A tyrosine on a β-strand, with valines and a leucine nearby and acidic loops beyond, marked the site where a nanobody was modelled against the CRISPR-associated endoribonuclease Cas2. The structures were computed, as was every effect on binding described here; nothing was measured.

The target sequence: MYIVLVYDVNVKRVDKVRKYLKKHLNWVQNSVLEGKVTKAELRRIKTKIKDIINPEEDSILIYKVRTPQYIERTEIGQTKGNKNKII

The starting nanobody: QVQLQESGGGLVQPGGSLRLSCAASGDFSGILVVGWYRQAPGHQRELVAVKITERVELYTESVKGRFTISRDNARKMVYLQMNSLKPEDTAVYYCNAYKSLRYARPGEPYDYWGQGTQVTVSS

Structure prediction before any mutation:
């Protein structure tokens, strides 16, 4: 499945959330990542995020696409601006 | 806080078009995600379209290619252009906005909904 994830996380926890999410998803812009994931991978992402965030202060929005859909985006920075494409 | 008011619903024939509008009042600059949802009688509210930032638009499969979401920050408006309408598009359509915690005041909701506008597509 393809997901778009939006995180709105307190600065105290945001670096840990972002670092974890970049292992599984591609950065689109600040607070937004996207990528293809399996059901099992999505379950692991949700579990890990719940361990990190404070649900009274932090929010994660996940949008799922059930079938392949065109998602328009600009990737001007991703080939050079990922953490080396490494991030 | 943000208040949302939908307009533009109505009765239309199959194959017709409508443009829904959602007027926001209050501090719209802190809104990260805007969207349209719909609910038919006896069904759960379902996602129709969302616009995340200026770069990402997502649509439910049944409306892809027929509906277009747009956002005008200067006018504090969210739109849903609905083309090639079908009877199965009949529902109450709700405008939705999600506010970033960086812009929300203490105790303010993050998730705002309008009251809905009826769209009826009948032969």
């Amino acid at each position: 499945m393809y997901i778009v994830l939006v995180y709105d996380v307190n600065v105290k926890r945001v670096d840990k959330v972002r670092k974890y999410l970049k292992k599984h998803l591609n950065w689109v812009q600040n607070s937004v990542l996207e990528g293809k994931v399996t059901k099992a991978e999505l379950r692991r992402i949700k579990t890990k995020i719940k361990d990190i965030i404070n649900p009274e202060e932090d929010s994660i929005l996940i949008y799922k696409v059930r079938t392949p859909q065109y998602i328009e985006r600009t990737e001007i920075g991703q080939t050079k601006g990922n953490k080396n494409k490494i991030i | 806080q943000v208040q949302l008011q939908e307009s533009g619903g109505g009765l239309v024939q199959p194959g017709g078009s409508l443009r829904l509008s959602c007027a926001a009042s209050g501090d719209f600059s802190g809104i990260l995600v805007v969207g349209w949802y719909r609910q038919a009688p006896g069904h759960q509210r379902e996602l129709v379209a969302v616009k995340i930032t200026e770069r990402v638009e997502l649509y439910t499969e049944s409306v892809k290619g027929r509906f277009t979401i747009s956002r005008d920050n200067a006018r504090k408006m969210v739109y849903l252009q609905m083309n090639s309408l079908k009877p199965e598009d009949t529902a109450v359509y709700y405008c939705n906005a999600y506010k970033s915690l960086r812009y929300a005041r203490p105790g303010e909701p993050y998730d705002y909904w309008g009251q809905g506008t009826q769209v009826t597509v009948s032969s």

Numbering runs sequentially along each chain, without antibody conventions. That tyrosine, Cas2 Y63, lay against the nanobody's L47, V50, I52 and L58, while CDR3 reached the target's D8. Each step edited the template, meaning the best nanobody so far.

The first step was L32F/L101K. In CDR1, L32 had no steady partner; in CDR3, L101 packed against the target's D8 and D58 and hydrogen-bonded to D8 through its backbone. The predicted effect was positive, and the pair entered the template. F32 settled on Cas2 V6, D8 and L61. K101 lay along the target's E56 and E57, hydrogen-bonded to the backbone of P55 and D58, and formed a salt bridge with E75. Both the added packing and the charge complementarity were plausible gains, which this step could not separate.

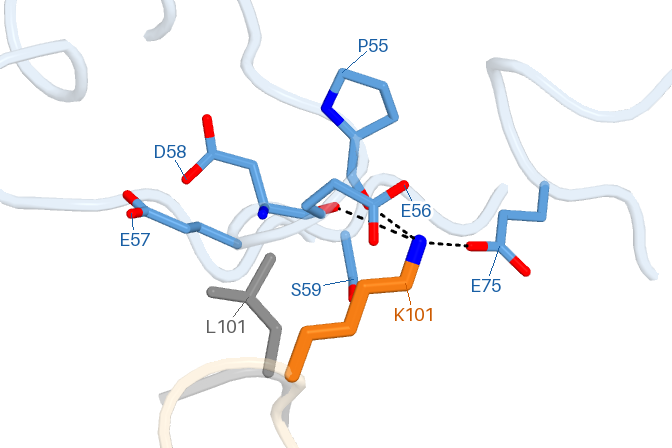
L101K beside Cas2 P55 to S59 and E75, with the old side chain (overlaid on the new pose) gray, the new one orange and the target blue. Each close-up shows one of several predicted models, with close polar atoms joined by dashes; only those that persist from model to model count as bonds in the text.

A104R changed a CDR3 alanine that had no stable contact with Cas2. The calculation disfavored it. The arginine found no partner either, while the nanobody's F32 and V56 lost some packing, so any cost was probably indirect.

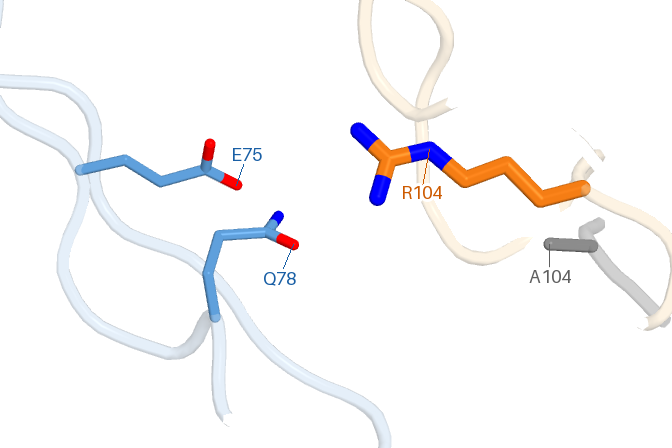
A104R with the target's E75 and Q78.

S100R replaced a CDR3 serine that hydrogen-bonded to the target's D8. Predicted affinity was essentially unchanged, and the serine stayed. The arginine packed against D8 and formed a salt bridge with it, apparently trading one adequate polar contact for another.

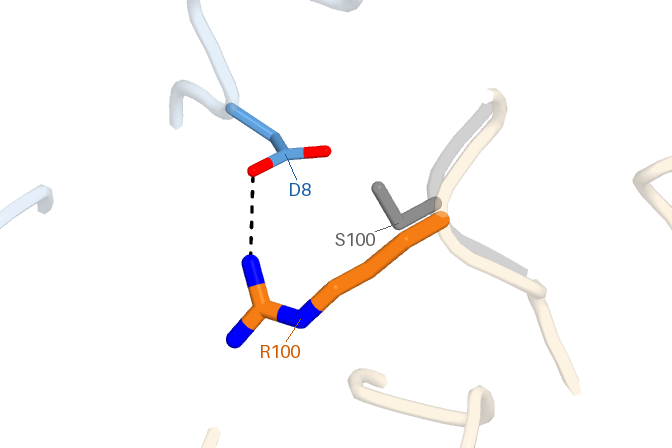
S100R with the target's D8.

Next came L58G/R102Y. The CDR2 leucine rested on Cas2 V4 and Y63, and the CDR3 arginine formed a salt bridge with D8. The predicted effect was strongly negative. No reliable pose emerged, so there were no new contacts to read; removing a hydrophobic contact and a charge pair together may have been too much.

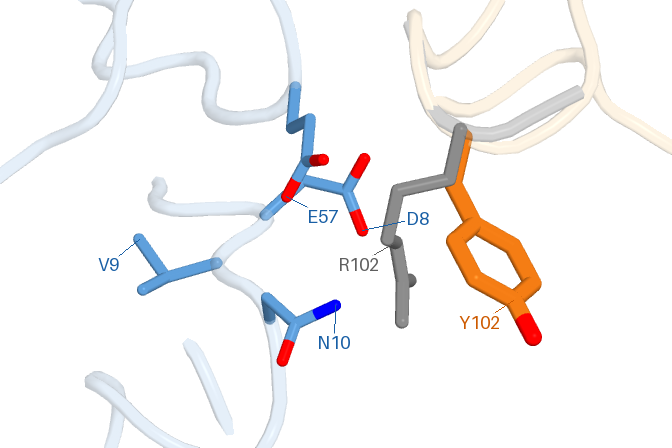
R102Y, overlaid on the earlier pose, with the target's D8, V9, N10 and E57.

Y103S removed a CDR3 ring that made no lasting contact with the target. The calculation was indifferent, and the template stood. Serine made no contact either, consistent with a position outside the interface.

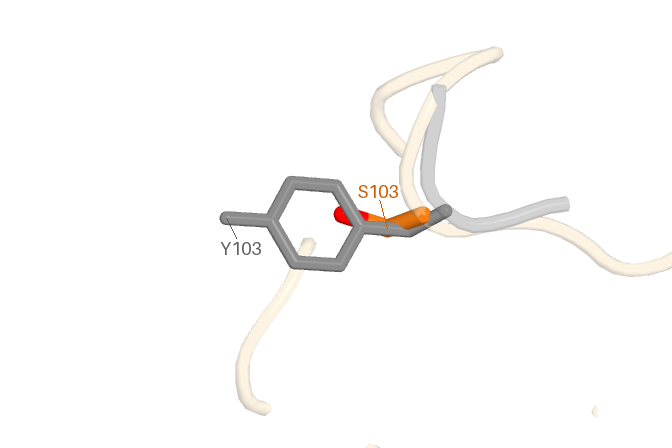
Y103S, with no target residue close enough to draw.

K101L restored the original leucine in place of the lysine that engaged the target's P55 to D58 loop and E75. This was expected to reduce affinity. The pose shifted, and leucine packed on Cas2 E57, D58 and S59 and regained its backbone hydrogen bond to D8, but it could not replace the ammonium group's interactions. Since F32 was still present, the comparison showed that the lysine contributed in its own right.

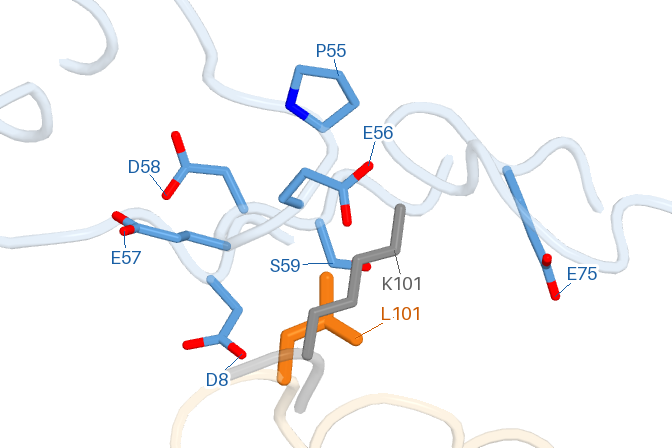
K101L among the target's D8, P55 to S59 and E75.

V56A/L58D altered two CDR2 residues, the valine lying on Cas2 Q29 and V32 and the leucine on V4 and Y63. The pair was disfavored by the calculation. Alanine only grazed the valine's partners, and aspartate met the target's V65 instead of V4 and Y63. Lost nonpolar contact, or a carboxylate on a greasy surface, could each have been responsible.

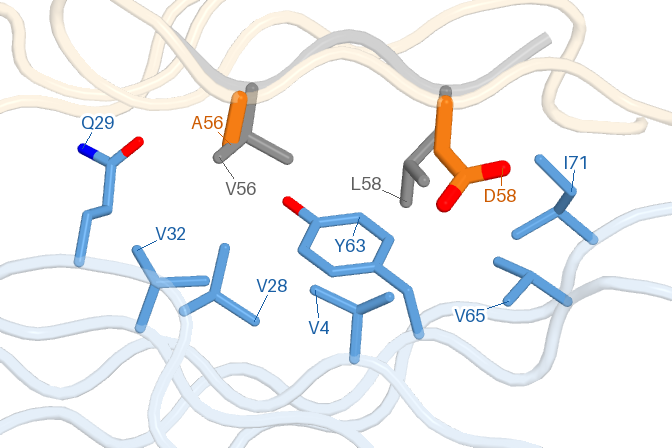
V56A/L58D with target residues including V4, Q29, V32, Y63 and V65.

R55L exchanged a CDR2 arginine that, in this template, packed against the target's Q29. The predicted effect was neutral, and the edit was not kept. Leucine leaned on Q29 too, suggesting that this contact did not need a charge.

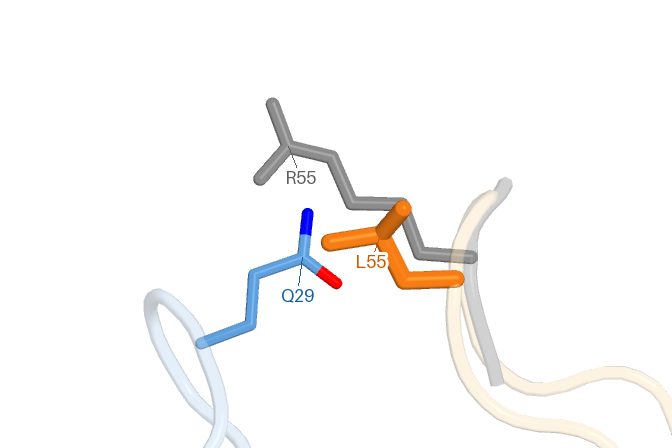
R55L with the target's Q29.

L58G was then made alone, removing the side chain that covered Cas2 V4 and Y63. Affinity was expected to fall. Glycine merely brushed the target's V65 and I71, presumably leaving the hydrophobic patch poorly covered. The setback was smaller than with L58G/R102Y, which implied that replacing R102 had added to that one.

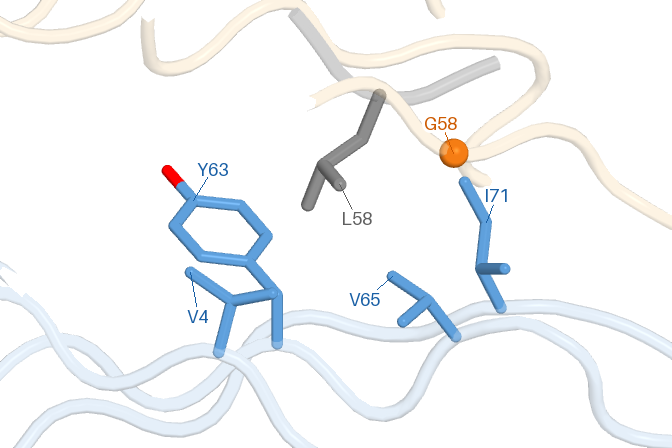
L58G with the target's V4, Y63, V65 and I71.

V56M lengthened the CDR2 residue that sat on the target's Q29 and V32. The calculation favored it, and methionine joined the template. It kept Cas2 V32 and, in place of Q29, reached V4 and V28. A longer, flexible side chain probably covered nonpolar surface that valine could not reach.

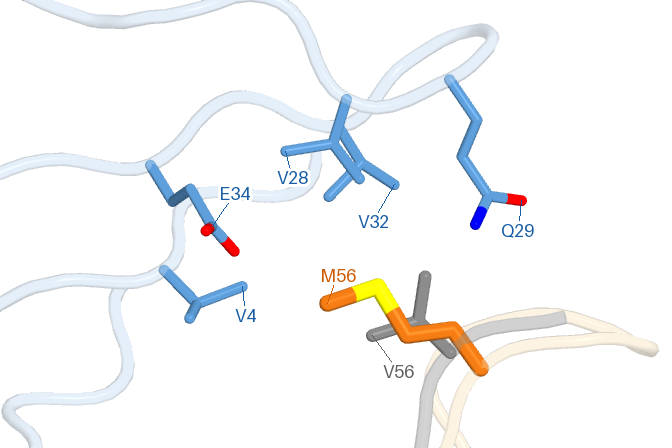
V56M with the target's V4, V28, Q29, V32 and E34.

L58F put an aromatic ring in place of the leucine on Cas2 V4 and Y63. Here the predicted effect was negative. Phenylalanine kept both partners and added I71, but the nanobody's I52 lost the target's Y63, and its F32 and V33 lost L61. The bulkier ring may have gained its contact at the expense of the surrounding fit.

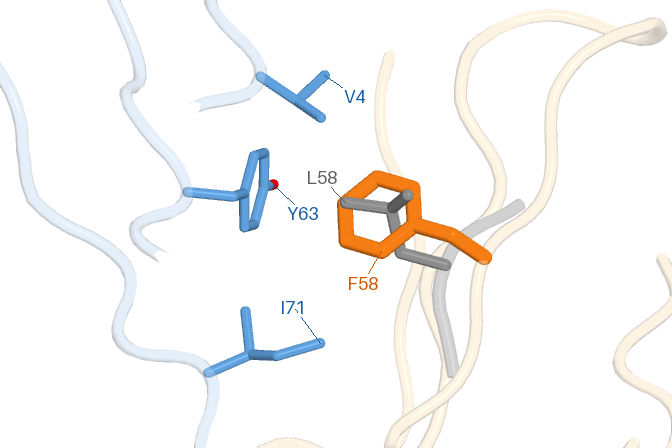
L58F with the target's V4, Y63 and I71.

M56Y replaced the methionine that spanned the target's V4, V28 and V32. It was expected to enhance affinity, and this design became the template. Tyrosine held all three valines, recovered Cas2 Q29 and hydrogen-bonded to E34. A ring tipped with a hydroxyl seemed well suited to a nonpolar patch with an acidic rim.

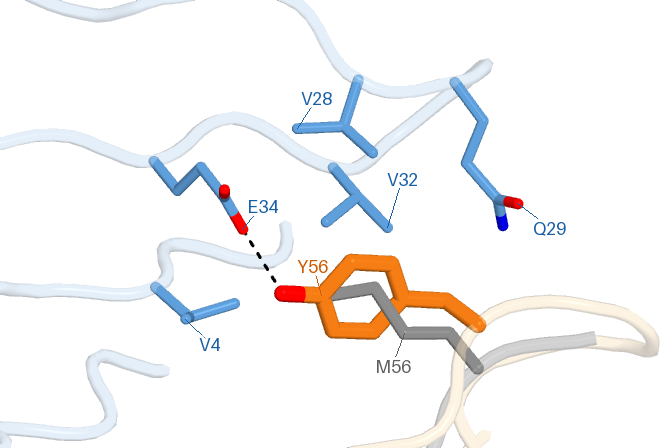
M56Y with the target's V4, V28, Q29, V32 and E34.

A104R was tried on this newer template, where the alanine still had no steady partner. The predicted effect was again negative. Arginine remained unpaired, and the nanobody's F32 and I52 lost their packing on Cas2 L61 and V32, respectively. The contacts gave no direct explanation.

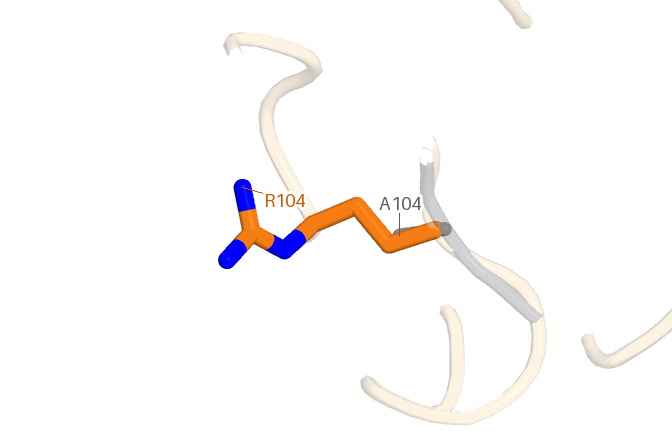
A104R, with the old binder overlaid on the new pose and no target residue close enough to draw.

Y56K swapped out the ring that touched Cas2 V4, V28, Q29, V32 and E34. The calculation rated the two about equally, so tyrosine remained. Lysine packed only on V4 but formed a salt bridge with E34, which may have made up for the lost surface.

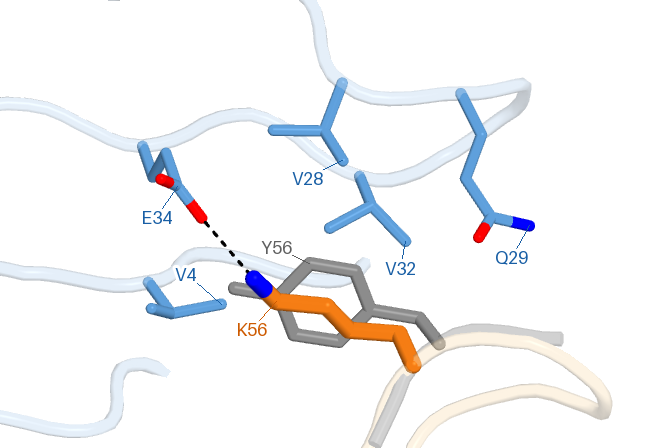
Y56K with the target's V4, V28, Q29, V32 and E34.

I52L moved the branch point of a CDR2 side chain resting on the target's V6 and V32. Expected affinity hardly changed, and the template kept isoleucine. Leucine held Cas2 V6 and exchanged V32 for Y63, evidently a comparable way to cover the same sheet.

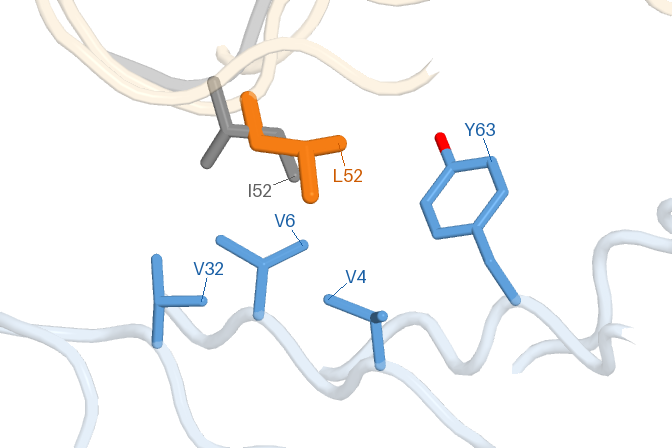
I52L with the target's V4, V6, V32 and Y63.

K101S shortened the lysine that ran along the target's P55 to D58 loop and paired with E75. The calculation strongly disfavored it. Serine still packed on Cas2 E57 and hydrogen-bonded to the backbone of E57 and D58, but P55, E56 and the salt bridge were lost. As with leucine, the likely deficit was a long side chain delivering positive charge.

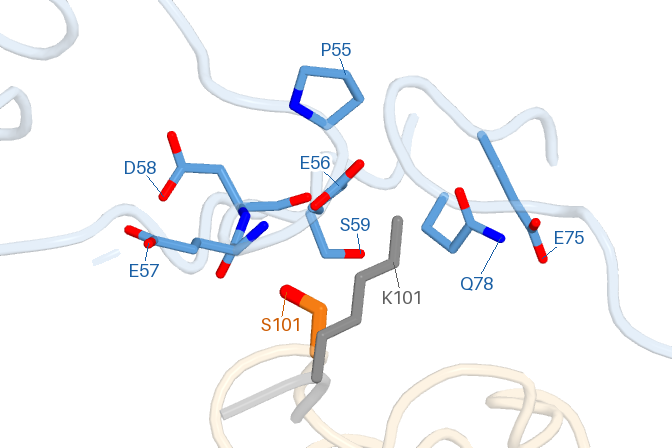
K101S among the target's P55 to S59, E75 and Q78.

The best design overall was the template left by M56Y, which differed from the start by L32F/V56Y/L101K. It was predicted to bind far better than the starting nanobody, although its modelled interface carried only moderate confidence.

The final nanobody: QVQLQESGGGLVQPGGSLRLSCAASGDFSGIFVVGWYRQAPGHQRELVAVKITERYELYTESVKGRFTISRDNARKMVYLQMNSLKPEDTAVYYCNAYKSKRYARPGEPYDYWGQGTQVTVSS

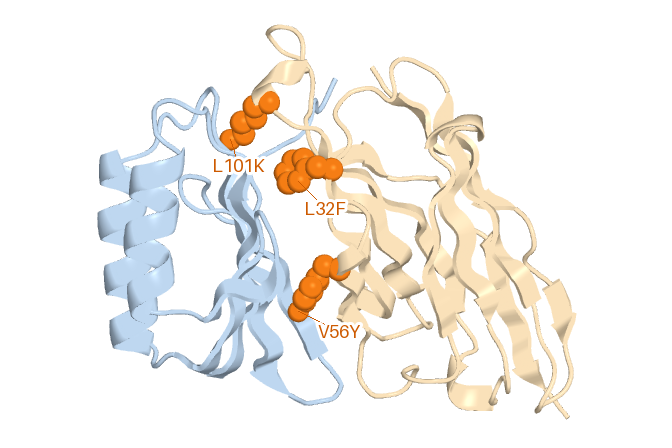
The final complex, with Cas2 pale blue, the nanobody pale orange and the side chains that differ from the start as orange spheres.

Taken together, the predictions favored a binder that covered the target's hydrophobic sheet and answered its acidic edges. On the sheet, they favored leucine at nanobody position 58, over Cas2 V4, Y63 and I71, and either isoleucine or leucine at 52. Position 56 did best with a long side chain reaching the target's V4 and E34, whether tyrosine or lysine. The nanobody's F32 covered Cas2 V6, D8 and L61, though its contribution was never isolated.

On the acidic side, the clearest preference was for lysine at nanobody position 101, between the target's P55 to D58 loop and E75. Serine or arginine at 100 served Cas2 D8 equally well, and R102 appeared worth keeping, on indirect evidence. Positions 55 and 103 tolerated the edits tried. The calculations argued against glycine or phenylalanine at 58, the combined V56A/L58D, an uncharged residue at 101, and an unpaired arginine at 104.